Side-chain swaps in a minibinder against a DUF2262 protein

One glutamate stood out in this site: it sat on a strand of the target, with a tyrosine and arginines from the binder gathered around it. The target was a DUF2262 domain-containing protein from Chitinophaga lutea, and the binder had 71 residues. Nothing here was measured; every structure and every effect was predicted.

Target sequence: MQIINKQMDGQVLKGEVLLPGRAQVIQVAFEPDEEIQAPDDEFYAYLISRAAAFVASLSPEAEMAVKEQVSAEITDAAYSQDDEAPIGDAYAQLRDDLQLQQISFFPDDMVWTYSAGTIFAGNIISVQIGYDLEIIEVMVLD

Starting binder: SFKEKRTVIFKTIDGIPVVFMLFEVEGEVKRYRHEPKNPEDEKEIKELYEILRKNPSEETLEKLIKILESN

Computed backbone of the complex, before any changes:
């Protein structure tokens, strides 16, 4: 995995990576958990190695499946059985509006950051997700 | 760690802040829609949620749910 424009910002190692099947790079970050007080070069080397293995196995199909699930969870939270059904194909409309911007790699999981420029303009969509692609949390922030 | 899948939305709709939350309570998935009265109330919800994420406890969860169920 080739990381370009590497830069340390505090304890966060930042860079850019081209995911399989993409024409444009995304932002990547390598970060300690709160439990790690003084990360050393060995910590970042380990985390980059784990991220490299993950990225090598990440298919465009798996990426789309995550995107579909993120859309479904946001849409389900915003609508309930006591409300009217979503107008039109709300699941597909949000799915198509979601754009992956960054992956932050932590020792045990990741945070995937999306934008949705039409439906959630100006919001940040933060997805806590395991290396097995199990979604733990979806958070939309103003 | 808070183990159950959670969805949380902080959004402003027509100038009115709205919070949506979906998570499991006692084996049931619960959906909450709440309109904070002011920015300080929204901040309290965010702080309680952050505490819960890091150190799950029944006390913190009950405080959060009480606020989400209020109007």
């Amino acid at each position: 995995m080739q990381i370009i424009n590497k830069q340390m910002d505090g304890q966060v190692l930042k860079g850019e990576v081209l995911l399989p099947g993409r024409a444009q790079v995304i932002q990547v970050a390598f970060e300690p958990d709160e439990e790690i007080q003084a990360p050393d070069d060995e910590f970042y080397a380990y985390l980059i190695s784990r991220a490299a293995a993950f990225v090598a196995s990440l298919s465009p199909e798996a990426e789309m499946a995550v995107k579909e699930q993120v859309s479904a969870e946001i849409t389900d939270a915003a609508y309930s059985q006591d409300d009217e059904a979503p107008i039109g194909d709300a699941y597909a409309q949000l799915r198509d509006d979601l754009q992956l911007q960054q992956i932050s790699f932590f020792p045990d999981d990741m945070v995937w950051t999306y934008s949705a420029g039409t439906i959630f303009a100006g919001n940040i969509i933060s997805v806590q997700i395991g290396y097995d692609l199990e979604i733990i949390e979806v958070m939309v922030l103003d | 760690s808070f183990k159950e899948k959670r969805t949380v939305i902080f959004k402003t709709i027509d100038g009115i802040p709205v919070v949506f939350m979906l998570f499991e309570v006692e084996g049931e998935v619960k959906r909450y829609r709440h309109e904070p009265k002011n920015p300080e109330d929204e901040k309290e919800i965010k702080e309680l949620y952050e505490i819960l994420r890091k150190n799950p406890s029944e006390e913190t969860l009950e405080k959060l749910i009480k606020i989400l169920e209020s109007n």

That glutamate was the target's Glu137. The binder's first strand paired with the target's backbone at Ile136, Val138 and Val140, while side chains from the binder's sheet faced a target helix running from Glu73 to Tyr79. Each mutant carried swaps in the binder and was compared with the current lead, initially the starting design.

1. We examined the Val8Trp + Ile9Phe mutant, and the result was a large loss in predicted binding. On the binder's first strand, Val8 had touched the target's Met139 and paired with Val138 and Val140, while Ile9 had rested against Ile74 and Val140. The mutant could not be placed reliably. Added bulk may have disrupted the pairing, but neither swap could be singled out.

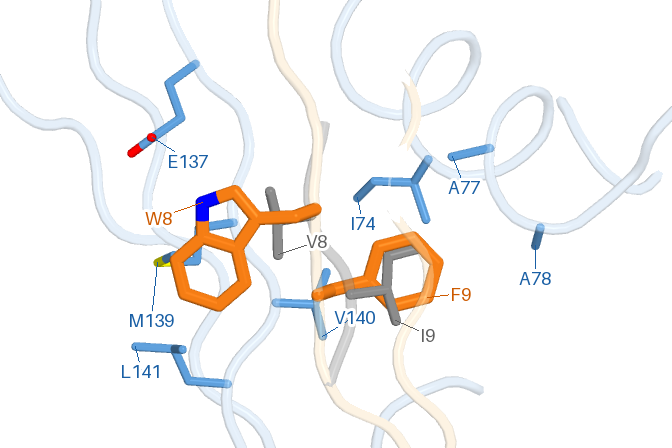
Val8Trp + Ile9Phe laid onto the earlier pose near target Ile74, Met139 and Val140, with old side chains gray, new ones orange and target residues blue. Dashes in these pictures mark polar contacts in a single prediction; some don't hold up in repeat predictions, and the text doesn't count them.

2. Given Ile9Phe alone, the model expected sharply diminished binding. Again no dependable pose emerged, so this swap was damaging even without the tryptophan. The space between the target's Ile74 and Val140 probably suited a branched aliphatic side chain better than a rigid ring.

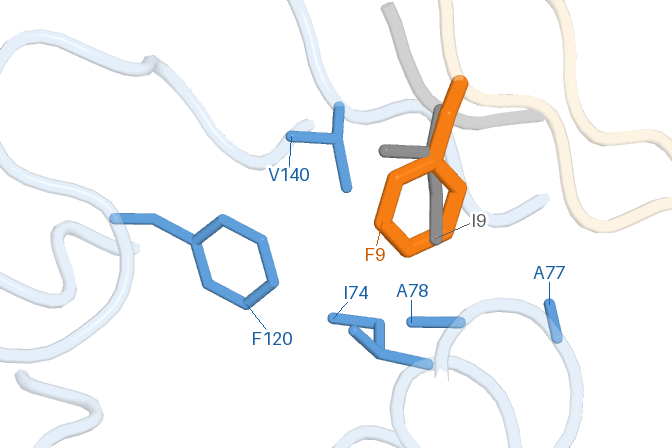
Ile9Phe near target Ile74, Ala78 and Val140.

3. Arg53Gln weakened predicted binding. From the binder's first helix, Arg53 had lain against the target's Glu137 and formed a salt bridge with it. Glutamine offered only a hydrogen bond, suggesting that the charge and reach of arginine both helped.

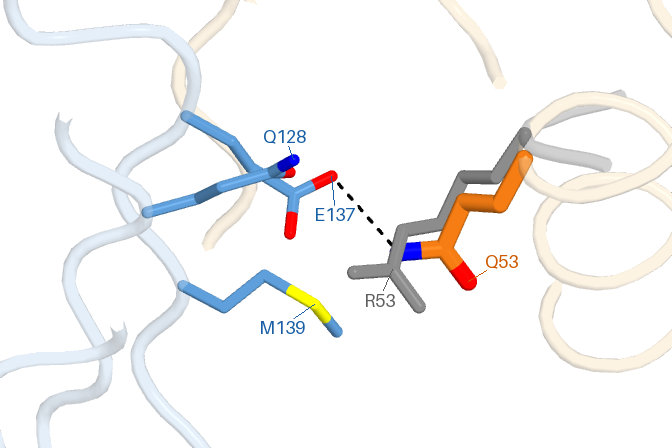
Arg53Gln beside target Glu137 and Met139.

4. The binder with Glu4Gln + Phe10Val was a weaker predicted hit than the current lead. Loop position 4 only grazed the target's Ile136 with either residue. Phe10, on the first strand, had touched the target's Leu141 and made a backbone hydrogen bond with Val140; valine kept neither, merely brushing Val140 and Asp142. That made position 10 the likelier cause, though it was not isolated.

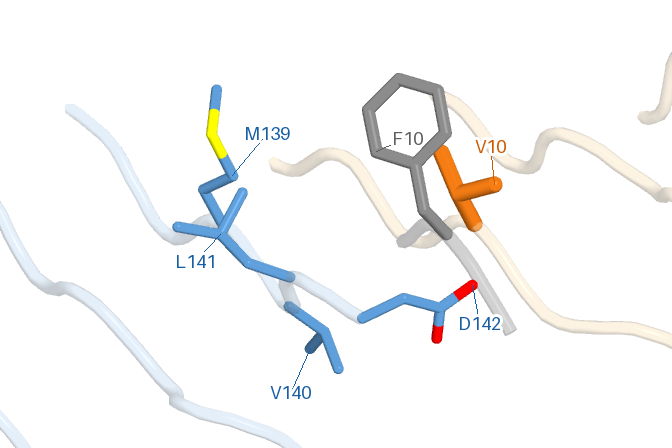
Phe10Val near target Val140, Leu141 and Asp142.

5. With Val25Thr, predicted affinity held about level. This position on the binder's second strand had no lasting target contact before or after, and threonine closely resembles valine in shape. The current lead stayed.

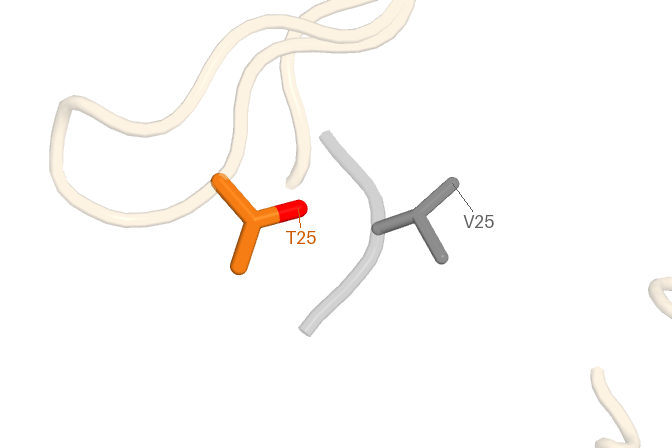
Val25Thr, with the old binder laid onto the new pose and no target residue close enough to draw.

6. We examined Ile45Val, and the result was approximate parity in predicted binding. Neither residue, in the binder's first helix, engaged the target consistently, so removing a carbon apparently mattered little. The swap was not kept.

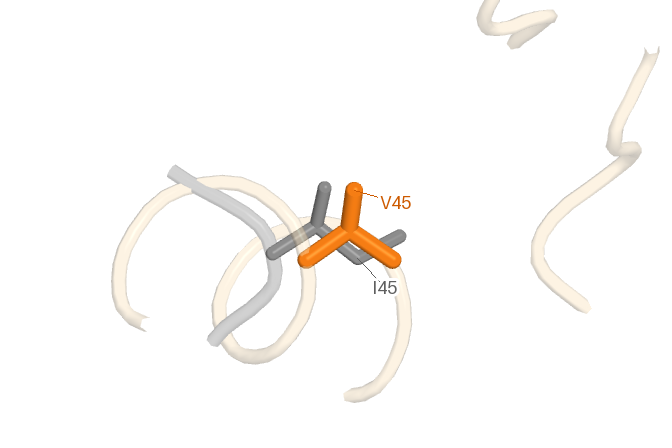
Ile45Val, with no target residue close enough to draw.

7. Given Thr7Ile + Arg31Tyr, the model expected diminished binding. On the first strand, Ile7 kept threonine's contacts with the target's Ala77 and Val138 and added Glu73. On the third, Tyr31 gave up arginine's contact with the target's Ser80 to touch Ala77 and hydrogen-bond to its backbone. Meanwhile, binder Phe20 lost target Ala77, and binder Leu22 lost target Asp76. The newcomers may have displaced their neighbours, though their effects could not be separated.

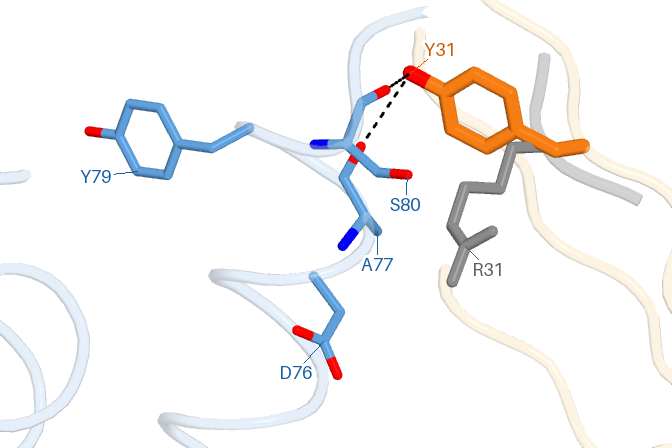
Arg31Tyr near target Asp76, Ala77 and Ser80.

8. Phe10Tyr + Val25Thr strengthened predicted binding, and this mutant became the current lead. Tyr10 preserved the ring's contact with the target's Leu141 and the backbone bond to Val140, adding contact with Met139 and a backbone bond to Asp142. Thr25 remained out of contact and had been neutral alone, so tyrosine probably supplied the gain, perhaps by seating the strand's end better.

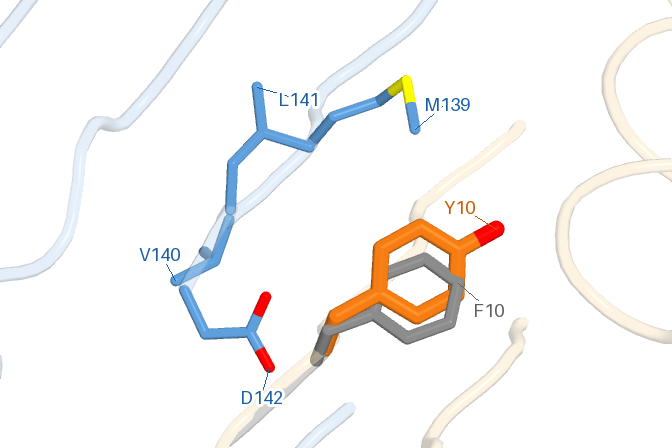
Phe10Tyr beside target Met139, Val140, Leu141 and Asp142.

9. The binder with Pro36Phe + Glu58Leu was a stronger predicted hit, and both swaps were carried forward. Neither position, in a loop and the second helix respectively, engaged the target consistently before or after. Binder Arg6, Val8 and Lys11 actually lost packing against target Glu137, Met139 and Phe120, in that order. The contacts did not explain this gain.

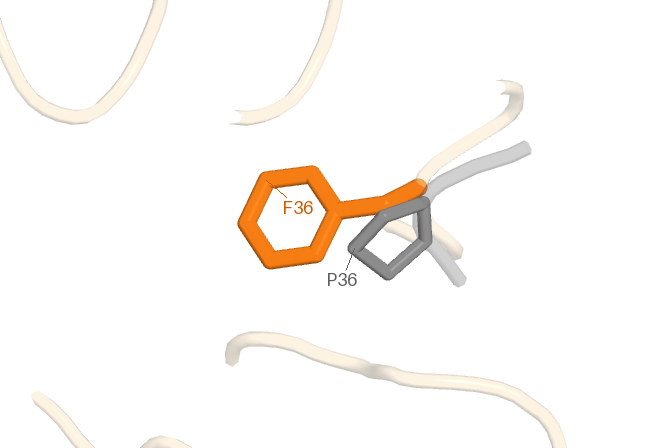
Pro36Phe, with no target residue close enough to draw.

10. As a result of Glu4Val, predicted affinity increased, giving a new current lead. Valine only skimmed the target's Ile136, as glutamate had, but binder Arg6 and Val8 regained their packing against target Glu137 and Met139. Valine may have steadied the start of the strand, and shedding a negative charge may have suited this acidic target.

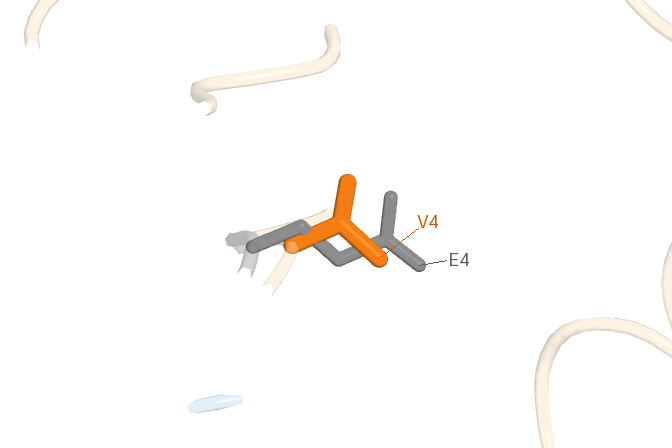
Glu4Val, with no target residue close enough to draw.

11. We examined Tyr49Pro, and the result was a large loss in predicted binding. Tyr49 had hydrogen-bonded to the target's Glu137 and covered both Glu137 and Met139. Proline hardly reached Glu137 and, lacking a backbone amide hydrogen, may also have distorted the binder's first helix. A new hydrogen bond from binder Arg6 to target Gln128 did not compensate.

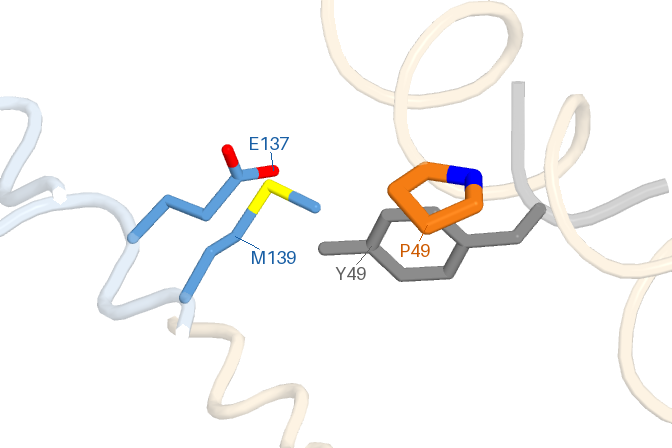
Tyr49Pro beside target Glu137 and Met139.

12. Given Lys5Met + Thr7Ile, the model expected greatly diminished binding. On the first strand, Lys5 had formed a salt bridge with the target's Glu73 and touched Ile135, while Thr7 had met Ala77 and Val138. No trustworthy pose remained. Methionine could not supply that salt bridge, a plausible cause, but Thr7Ile had now appeared in both this setback and mutant 7 and was equally open to suspicion.

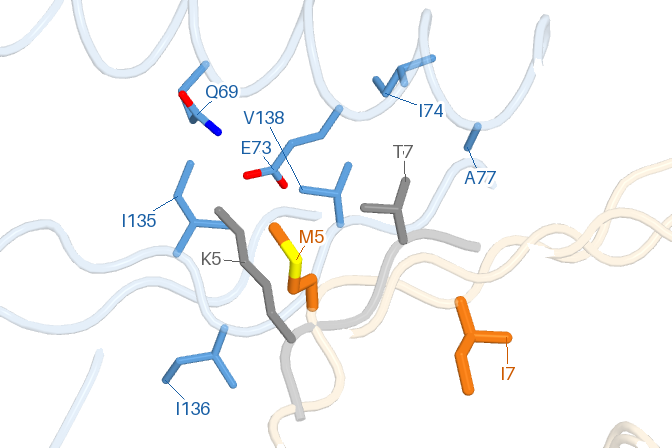
Lys5Met + Thr7Ile laid onto the earlier pose near target Glu73, Ala77, Ile135 and Val138.

13. Val8Ile + Ile9Phe severely weakened predicted binding. Ile8 kept valine's backbone pairing and its contact with the target's Met139. Ile9 had by now nestled among the target's Ile74, Ala77, Ala78 and Val140; phenylalanine lost Ile74 and Ala77 and reached Phe120 instead. Binder Tyr10 also slipped off target Leu141. Together with mutant 2, this pointed to the ring at position 9 fitting poorly.

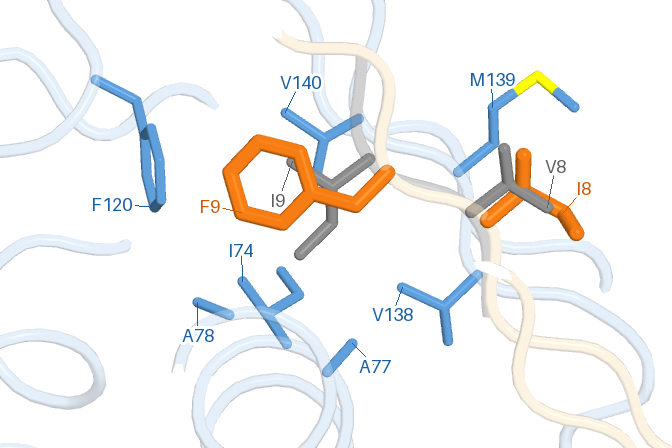
Val8Ile + Ile9Phe near target Ile74, Ala78, Phe120, Met139 and Val140.

14. The binder with Ile9Val was a predicted hit comparable to the current lead, which stayed in place. Valine touched the target's Ala78, Phe120 and Val140 and lost Ile74 and Ala77, just as phenylalanine had. Those lost contacts alone therefore could not explain the ring's penalty; its bulk or shape was the likelier problem.

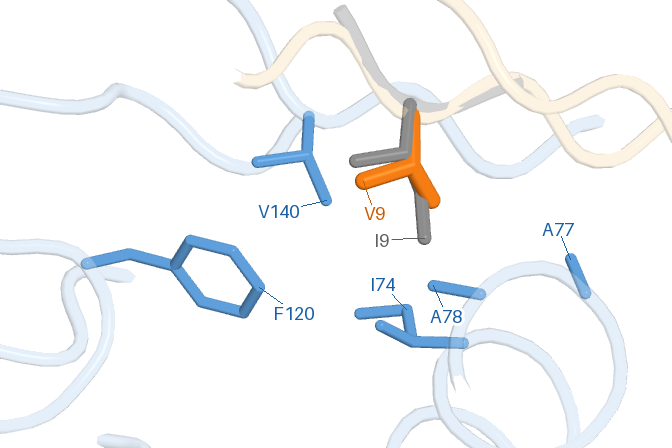
Ile9Val near target Ile74, Ala78, Phe120 and Val140.

15. As a result of Tyr32Arg + Arg53Asn, predicted affinity fell steeply. The model could not settle on a pose. Short, neutral asparagine could not replace Arg53's salt bridge to the target's Glu137, echoing mutant 3. Tyr32, on the third strand, had made no lasting target contact but may have supported the binder's fold, so either swap could have contributed.

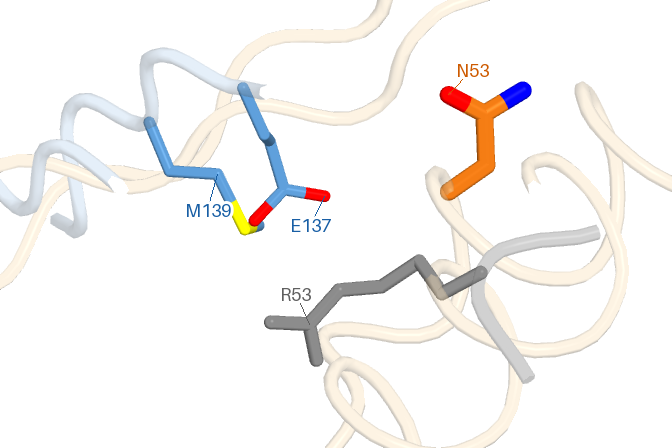
Arg53Asn laid onto the earlier pose near target Glu137 and Met139.

16. We examined Leu22Lys, and the result was a gain in predicted binding that made it the current lead. On the second strand, leucine had leaned against the target's Asp76 and Ala77. Lysine kept Ala77 and formed salt bridges with Glu73 and Asp76, while binder Arg31 gained a salt bridge to target Asp76 and a hydrogen bond to Ser80. Matching this acidic helix with positive charge apparently outweighed a new like-charge approach between binder Glu24 and target Glu73.

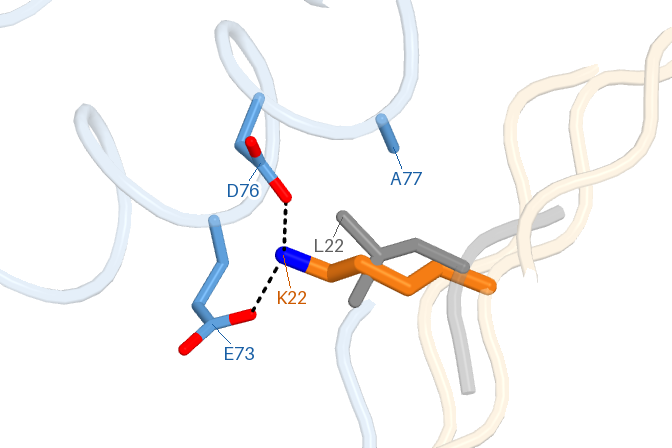
Leu22Lys beside target Glu73, Asp76 and Ala77.

17. Given Arg6Ile, the model expected diminished binding. Isoleucine kept the first strand's backbone bonds to the target's Ile136 and Val138, but lost arginine's hydrogen bond to Gln128 and its packing and salt bridge with Glu137. Binder Arg53 also lost packing against that glutamate. Backbone pairing apparently could not make up for the missing side-chain chemistry.

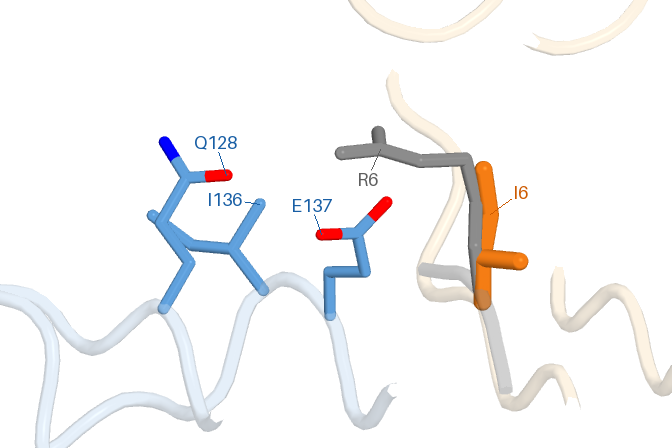
Arg6Ile near target Gln128, Ile136 and Glu137.

The best design overall was mutant 16, carrying Glu4Val + Phe10Tyr + Leu22Lys + Val25Thr + Pro36Phe + Glu58Leu. Its interface was modelled with confidence, and its predicted binding was far better than that of the starting design.

Final binder: SFKVKRTVIYKTIDGIPVVFMKFETEGEVKRYRHEFKNPEDEKEIKELYEILRKNPSLETLEKLIKILESN

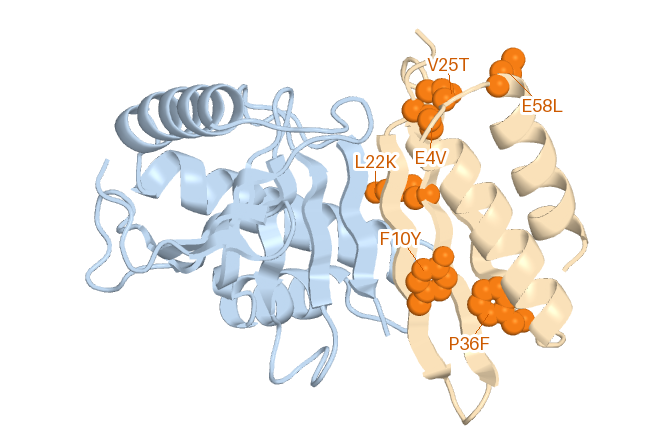
The final complex, with the target pale blue, the binder pale orange and side chains that differ from the start as orange spheres.

What, then, did this target want? The predictions favored a binder strand paired with the target's Ile136, Val138 and Val140. Along it, they favored valine at position 4, isoleucine or valine at 9, and an aromatic ring, preferably tyrosine, at 10 beside the target's Leu141. Binder Thr7 and Val8 also lined the interface, though neither was changed alone.

Around that strand, the predictions favored long, positive side chains facing the target's acids: binder Arg6 and Arg53 at Glu137, helped by Tyr49, and binder Lys5, Lys22 and Arg31 at Glu73 and Asp76. The evidence was most direct for positions 6, 22 and 53. The things to avoid were phenylalanine at 9, proline at 49, and neutral replacements for the arginines at the target's Glu137.